User: A glutamate sits near the start of a helix, just past a Pro-Gly-Pro loop, on this chorismate mutase from unclassified Gemmatimonadota. How does my antibody Fv meet that site?

Target: MIEHWREDIDHLDRVLVRLLNLRARLVLRIARSKRAAGLSVRAPAREREVLRDVVDANPGPLAESAVLAVFRLIIRESRRLEEDM

Starting Fv: VH: EVQLQESGPSLVKPSQTLSLTCSVTGDSITSGRWSWIRKFPGNKLEYMGYIEVSGVTVYHPSLKSRISITRDTSKNQYYLQLNSVTTEDTATYYCARSPIGYWGQGTSVTVSS VL: DIVLTQSPATLSVTPGDSVSLSCRASQSVDFLLHWYQQKSHESPRLLIKYGDELVSGIPSRFSGSGSGTDFTLSINSVETEDFGMYFCQQSYGYTNTFGGGTKLEIK

Modelled complex:
Amino acid sequence: MIEHWREDIDHLDRVLVRLLNLRARLVLRIARSKRAAGLSVRAPAREREVLRDVVDANPGPLAESAVLAVFRLIIRESRRLEEDM
Amino acid sequence: EVQLQESGPSLVKPSQTLSLTCSVTGDSITSGRWSWIRKFPGNKLEYMGYIEVSGVTVYHPSLKSRISITRDTSKNQYYLQLNSVTTEDTATYYCARSPIGYWGQGTSVTVSS
Amino acid sequence: DIVLTQSPATLSVTPGDSVSLSCRASQSVDFLLHWYQQKSHESPRLLIKYGDELVSGIPSRFSGSGSGTDFTLSINSVETEDFGMYFCQQSYGYTNTFGGGTKLEIK
């Protein structure tokens, strides 16, 4: 019983890693397009919008604070990736 | 427009179970989170708990031993059960979209012998 | 639990006055602070979400500001229909909490 649930979590974690990297690739495509158009890559207003959107989409049982903590890290690491490329 | 309506008894005796129904129209109860909130005499509000999209519940720790929130998706209703009530459970009970949104009109419940 | 402290407890004003209501949290709630209005014998009505976002259908004389621990609801030129109770709510933690309320009443 518990072992099957742990196996299910392991599978979900692999999907999560793939989704995070898919998101990162899209972030890089957007950054490249902005640079080619001479636009600023930094978008503080968009980052606030993303955070509000993920809070709005949160079905639970995670608290909004947990979803925010995760997505603030995702955004931070996405910015580091944009800066290194 | 989402509308919520509470129903149930207005008087419950101590040690009994308080049972309330929230009827929801304008949205499916499986598309969001739905909560029970109560307002004590003196205007203090307490968030009791919610039922989330998949049917998992989250309860205020002080109520966890006595509270149950359930739903019937075919009726588009969700329910509050509060066991072993005392006079301190006298309050106006609201159902509401969680964490924020529309509230019902509220139903007054008095716990008295 | 995250404690929300609202001040003042009562605010007596004349229609046309501009007012500010305070809500302070015992710890940061990020932007997850919301404002409700409740008139006598009515259900609470959401006015402001996420600290500063005006809810559709709410008059523009209402506005919100703040983040973290200190939040303000402002009403520019109070109208007679605005008298009633105002509550803040945080949705940051697993346990949501409410402030004790500010009563806005006619002077």

Model: Every structure and outcome here is a computed prediction, with no lab measurement behind it. H: and L: mark the binder's heavy and light chains, target residues have no prefix, and numbering runs sequentially along each chain.

That glutamate, E64, forms a salt bridge with H:R33. CDR-H2 meets the loop at P59 and G60, while CDR-L3 covers L62, A63 and S65. L:F31, L:L32 and L:Y50 lie across the neighbouring helices, and light-chain carboxylates pair with R48, R52 and R72. This is the first parent sequence.

User: What do H:R33Y, H:P99R and L:G93F do to affinity?

Model: They lower predicted affinity sharply. In CDR-H1, H:Y33 gives up the E64 salt bridge and hydrogen-bonds to the G60 backbone. H:R99 in CDR-H3 takes over the bridge, but H:E52 loses G60 and L:F93 finds no steady partner. Supplying the charge from elsewhere is evidently not enough in this combination.

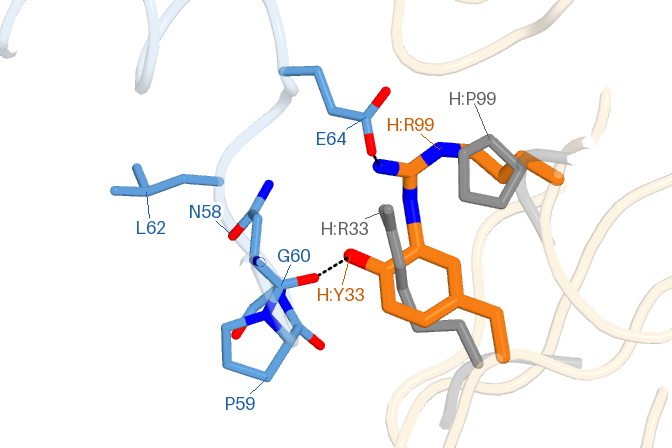
H:R33Y and H:P99R beside N58, P59, G60, L62 and E64, with old side chains gray, new ones orange and target residues blue. Dashes in these pictures mark polar contacts in a single prediction; a bond that most other predictions lack is treated as absent in the text.

User: What are H:R33K and H:P99D likely to do to binding?

Model: Likely nothing, so the parent sequence stays. Lysine, also long and positive, preserves the P59 contact and E64 bridge. H:D99 loses proline's faint touch on E64. New links from L:K49 to D56 and L:S91 to E64 bring no net gain.

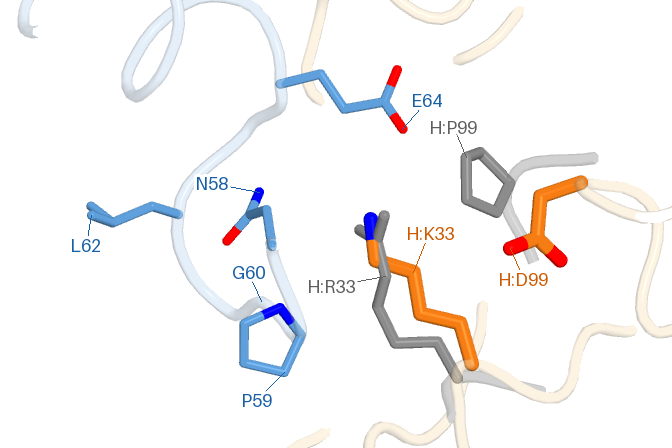
H:R33K and H:P99D with N58, P59, G60, L62 and E64.

User: Is the mutant with H:Y50K, L:L32Y and L:S91K worth pursuing?

Model: No, it is predicted to bind far worse, and it cannot be placed reliably on the target. In the parent sequence, L:L32 of CDR-L1 nestles among V55, E64 and L68, while H:Y50 grazes the loop and L:S91 grazes E64. Tyrosine may crowd the leucine's space, but there are no mutant contacts to confirm that.

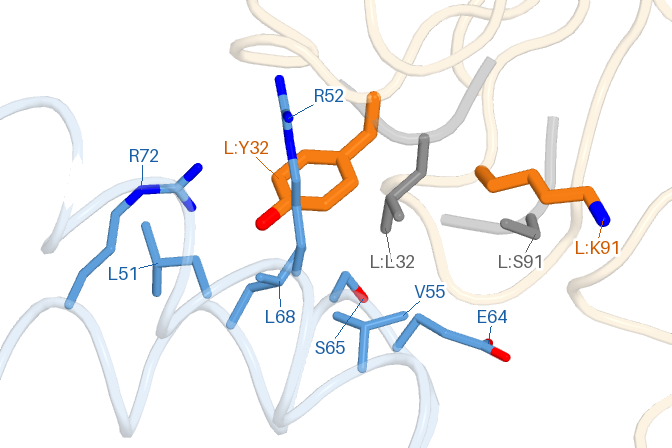
L:L32Y and L:S91K with L51, R52, V55, E64, S65, L68 and R72.

User: How do H:Y50I, L:F31S and L:L32M affect affinity?

Model: Predicted affinity falls steeply, again without a dependable binding orientation. The L:F31 ring normally covers L51, R52 and L68, which a small, polar serine could hardly do. That is a plausible cause, though the other two mutations may share the blame.

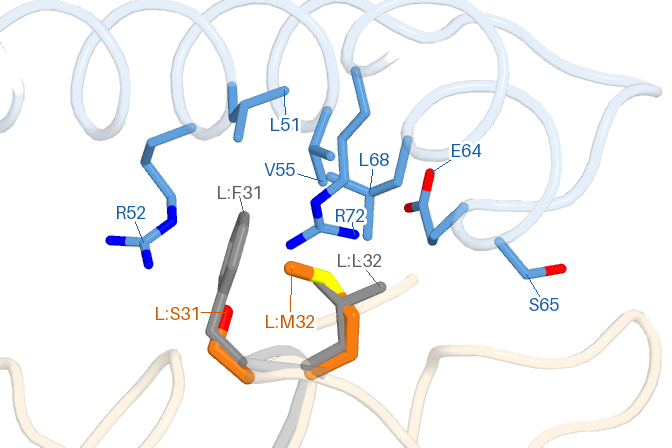
L:L32M and L:F31S with L51, R52, V55, E64, S65, L68 and R72.

User: What is likely if H:R33K and H:P99D are joined by L:L32V?

Model: Likely no change in binding, and the parent sequence stands. H:K33 keeps the bridge and H:D99 remains idle. The shorter L:V32 retains only E64, but L:F31 picks up V55 and L:Y92 picks up L68, so the aromatic neighbours seem to compensate. L:Y94 loses its hydrogen bond to A63.

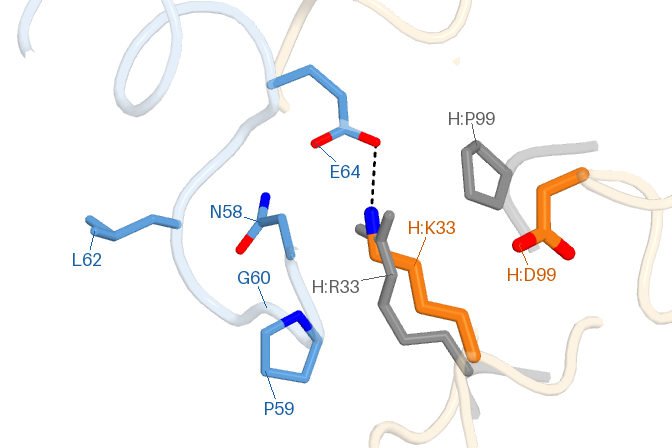
H:R33K and H:P99D near N58, P59, G60, L62 and E64.

User: Is L:L32V with L:N96H worth pursuing?

Model: Yes, it is predicted to bind better and becomes the parent sequence. L:V32 only skims E64 and L68, and the same aromatics take over V55 and L68. In CDR-L3, L:H96 brushes E64, where asparagine had no steady contact. H:R33 gains a hydrogen bond to the N58 backbone, although L:Y50 eases off D56 and L:Y94 loses its A63 bond. The benefit looks indirect, and neither mutation is tested alone.

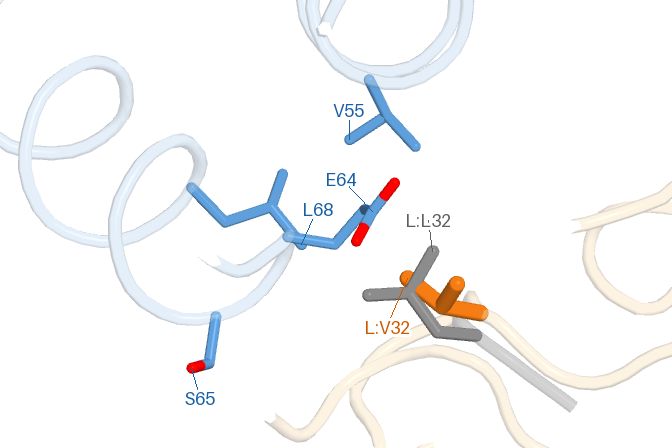
L:L32V with V55, E64, S65 and L68.

User: What do H:E52F, H:S54G and H:V56E in CDR-H2 do to affinity?

Model: They raise predicted affinity, and all three enter the parent sequence. H:F52 spans G60 and P61, where glutamate reached only P61; flat rings suit glycine and proline surfaces. H:E56 rests on P61 more fully than valine did. H:G54 makes no steady contact, but its flexibility may help H:V53 form a new backbone hydrogen bond with P59. L:Y50 and L:Y94 recover their lost contacts, while H:R33 leaves P59 and L:Y92 drops one bond to S65.

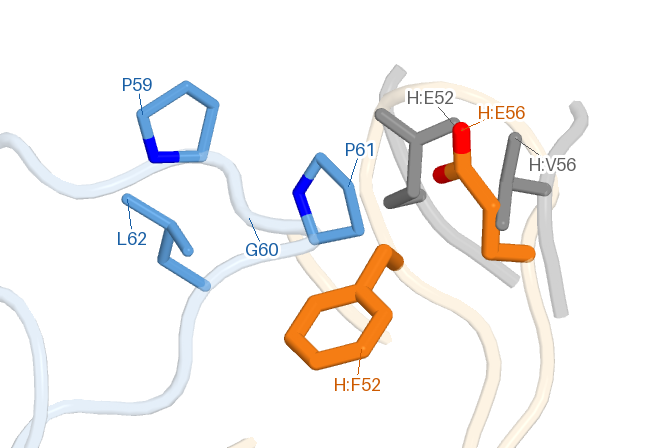
H:E52F and H:V56E with P59, G60, P61 and L62.

User: What are L:D52E and L:G93E likely to do?

Model: Likely nothing meaningful to binding, so neither is kept. In CDR-L2, the longer L:E52 loses aspartate's salt bridge to R52, while L:E93 in CDR-L3 gains a hydrogen bond to S65. The two may cancel.

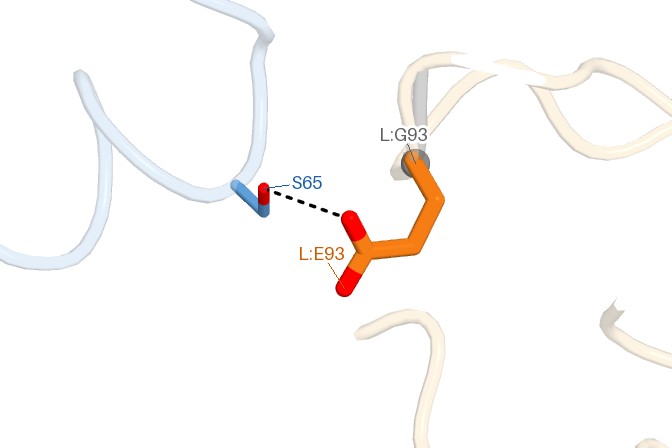
L:G93E with S65.

User: Is the H:E56M and L:E53Y mutant worth pursuing?

Model: No, its predicted binding is weaker. L:Y53 lies against R52 but has no charge to pair with it, and the neighbouring L:D52 bridge goes too. H:M56 lets go of P61, and H:V53 detaches from P59. Either region could account for the decline.

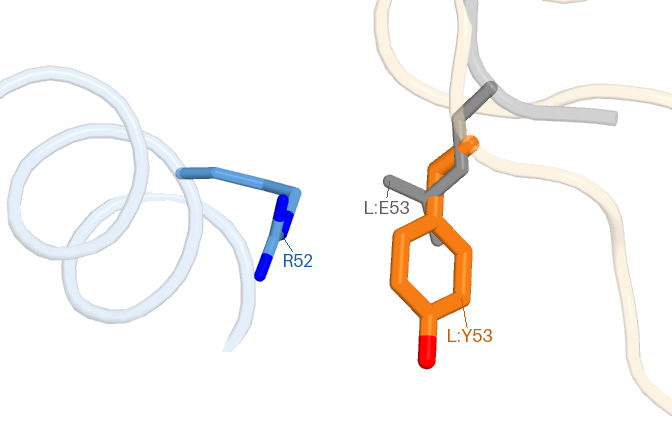
L:E53Y with R52.

User: What do L:V32W and L:Y92Q do to affinity?

Model: They cut predicted affinity heavily, leaving no credible model of the complex. Tryptophan may be too large where valine just skims L68. Glutamine could in principle keep L:Y92's backbone bond to S65, but lacks the ring that covers S65 and L68. Both explanations are inferences.

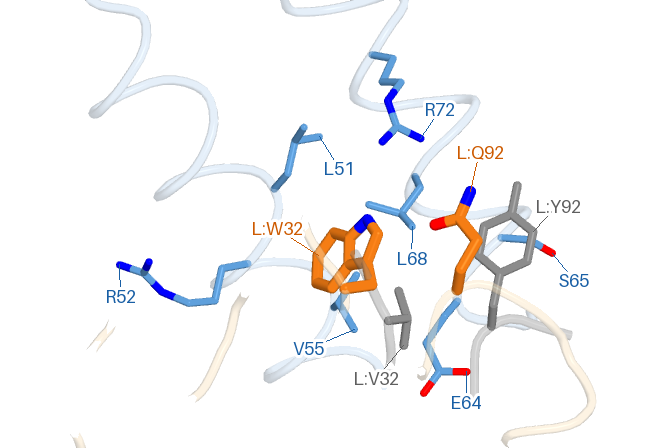
L:Y92Q and L:V32W with L51, R52, V55, E64, S65, L68 and R72.

User: What are H:G54T and L:Y94L likely to do to binding?

Model: Likely diminish it. L:L94 still touches A63 but loses tyrosine's L62 contact and its hydrogen bond to the A63 backbone. H:T54 brushes P61, while the H:V53 bond to P59 and the H:E56 contact with P61 disappear. Branched threonine may resist a loop shape that glycine allows.

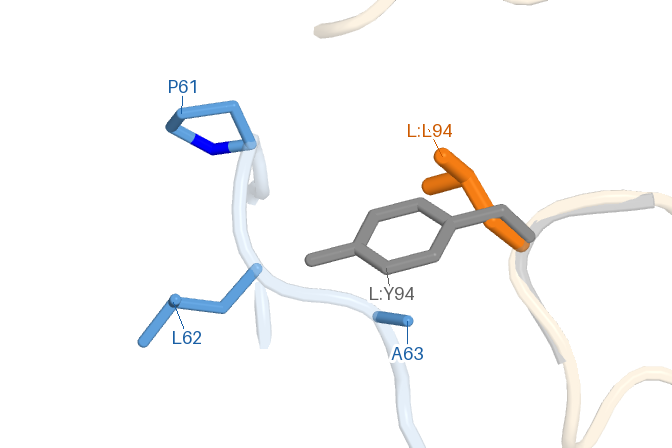
L:Y94L with P61, L62 and A63.

User: Is H:R33K with H:F52Y worth pursuing?

Model: No, it is expected to bind worse. H:K33 holds E64 but loses arginine's bond to N58. H:Y52 covers G60 and P61 as before, yet H:V53 loses its P59 bond and H:E56 slips off P61. Since lysine appears in earlier neutral mutants, the added hydroxyl is a suspect, though the background differs.

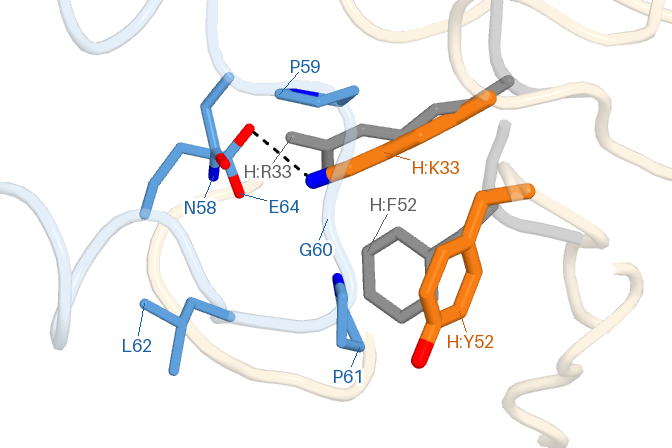
H:F52Y and H:R33K with N58, P59, G60, P61, L62 and E64.

User: How does affinity respond to H:E56F and L:E53T?

Model: It drops in the prediction. L:T53 offers R52 a hydrogen bond in place of a salt bridge. H:F56 fails to hold P61, and H:V53 again leaves P59. This echoes the H:E56M and L:E53Y mutant, but both mutants replace both glutamates, so their contributions cannot be separated.

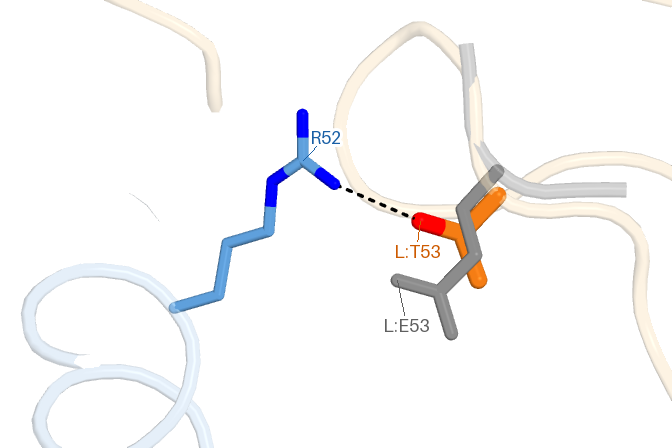
L:E53T with R52.

User: What are H:R33K, H:S98Y and H:I100G likely to do to binding?

Model: Likely enhance it, and this mutant becomes the parent sequence. In CDR-H3, serine had no steady contact, whereas H:Y98 reaches E64, leaning against it and forming a hydrogen bond. H:K33 keeps both the E64 bridge and the N58 bond, and L:Y92 regains its extra bond to S65. Like isoleucine, H:G100 stays off the target. Tyrosine is the most visible gain, though it is not isolated.

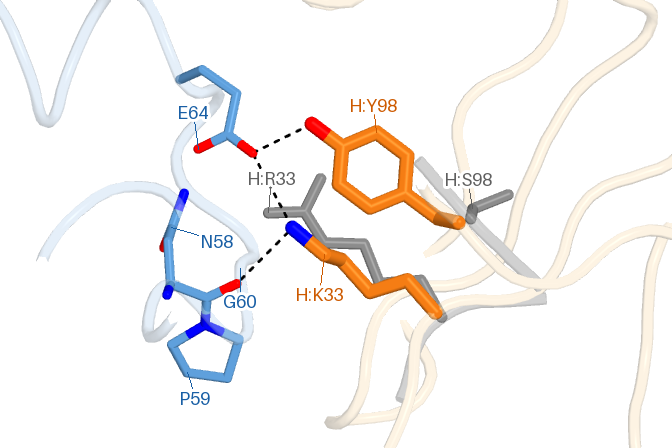
H:R33K and H:S98Y with N58, P59, G60 and E64.

User: Is the H:F52K and H:Y98F mutant worth pursuing?

Model: No, predicted binding is much worse. Without the hydroxyl, H:F98 has no steady hold on E64. H:K52 hydrogen-bonds to the P61 backbone but gives up the ring's coverage of G60 and P61. The light chain also loosens at E64, S65 and L62.

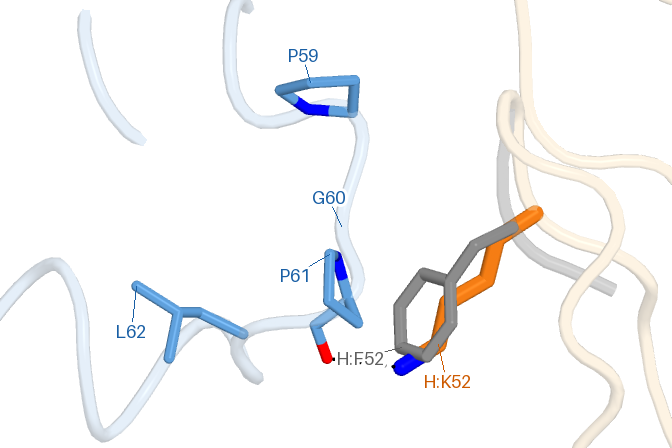
H:F52K with P59, G60, P61 and L62.

User: What do H:Y98N, L:F31W and L:S91N do to affinity?

Model: They lower predicted affinity, so the parent sequence stays. H:N98 is polar but apparently too short to reach E64. L:W31 covers L51, R52, V55 and L68 just as phenylalanine does, and L:N91 grazes E64 like serine. Losing the tyrosine is the clearest explanation.

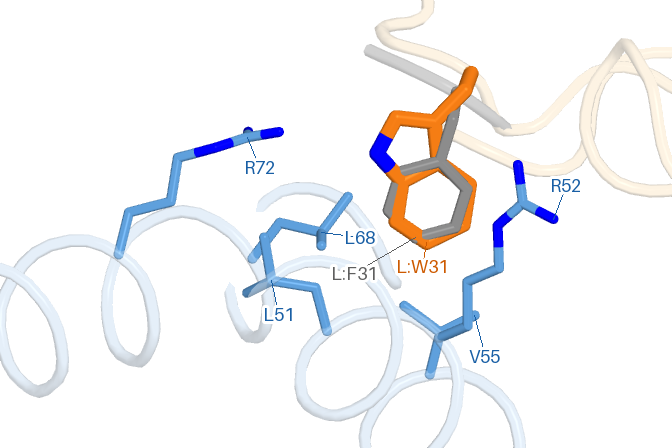
L:F31W with L51, R52, V55, L68 and R72.

User: Which design is best overall?

Model: The one carrying L:L32V, L:N96H, H:E52F, H:S54G, H:V56E, H:R33K, H:S98Y and H:I100G. Its interface is modelled with confidence, and it is predicted to bind far better than the start.

Final Fv: VH: EVQLQESGPSLVKPSQTLSLTCSVTGDSITSGKWSWIRKFPGNKLEYMGYIFVGGETVYHPSLKSRISITRDTSKNQYYLQLNSVTTEDTATYYCARYPGGYWGQGTSVTVSS VL: DIVLTQSPATLSVTPGDSVSLSCRASQSVDFVLHWYQQKSHESPRLLIKYGDELVSGIPSRFSGSGSGTDFTLSINSVETEDFGMYFCQQSYGYTHTFGGGTKLEIK

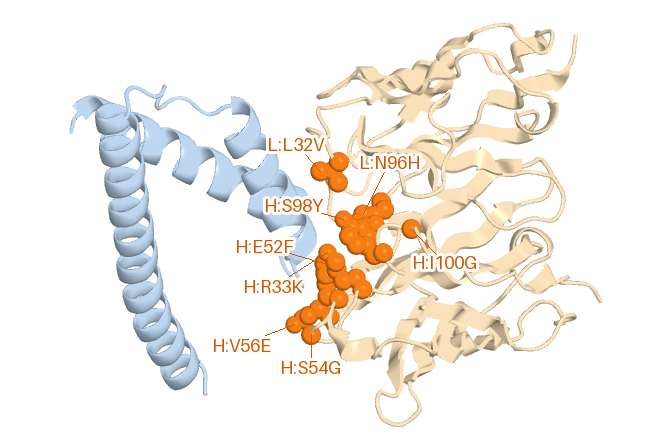
The whole final complex, with the target pale blue, the binder pale orange and side chains that differ from the start as orange spheres.

User: What does this target want from a binder?

Model: The predictions favor surrounding E64 with a positive side chain, H:K33 or H:R33, and a long hydrogen-bond donor, H:Y98. Along the P59 to P61 loop they favor H:F52, H:G54 and H:E56 together, with the H:V53 backbone bonded to P59.

On the helices, they favor aromatics at L:F31, L:Y50 and L:Y92 around a compact L:V32, with L:Y94 covering L62 and A63. The target's arginines are met by carboxylates: L:D30 for R72, and L:D52 and L:E53 for R52.

They disfavor mutants with a bulky ring in place of L:V32, a small polar residue replacing L:F31, or substitutes for H:Y98, L:Y94 or the H:E56 and L:E53 pair. Because the mutations come in groups, these preferences are firmer for combinations than for single residues.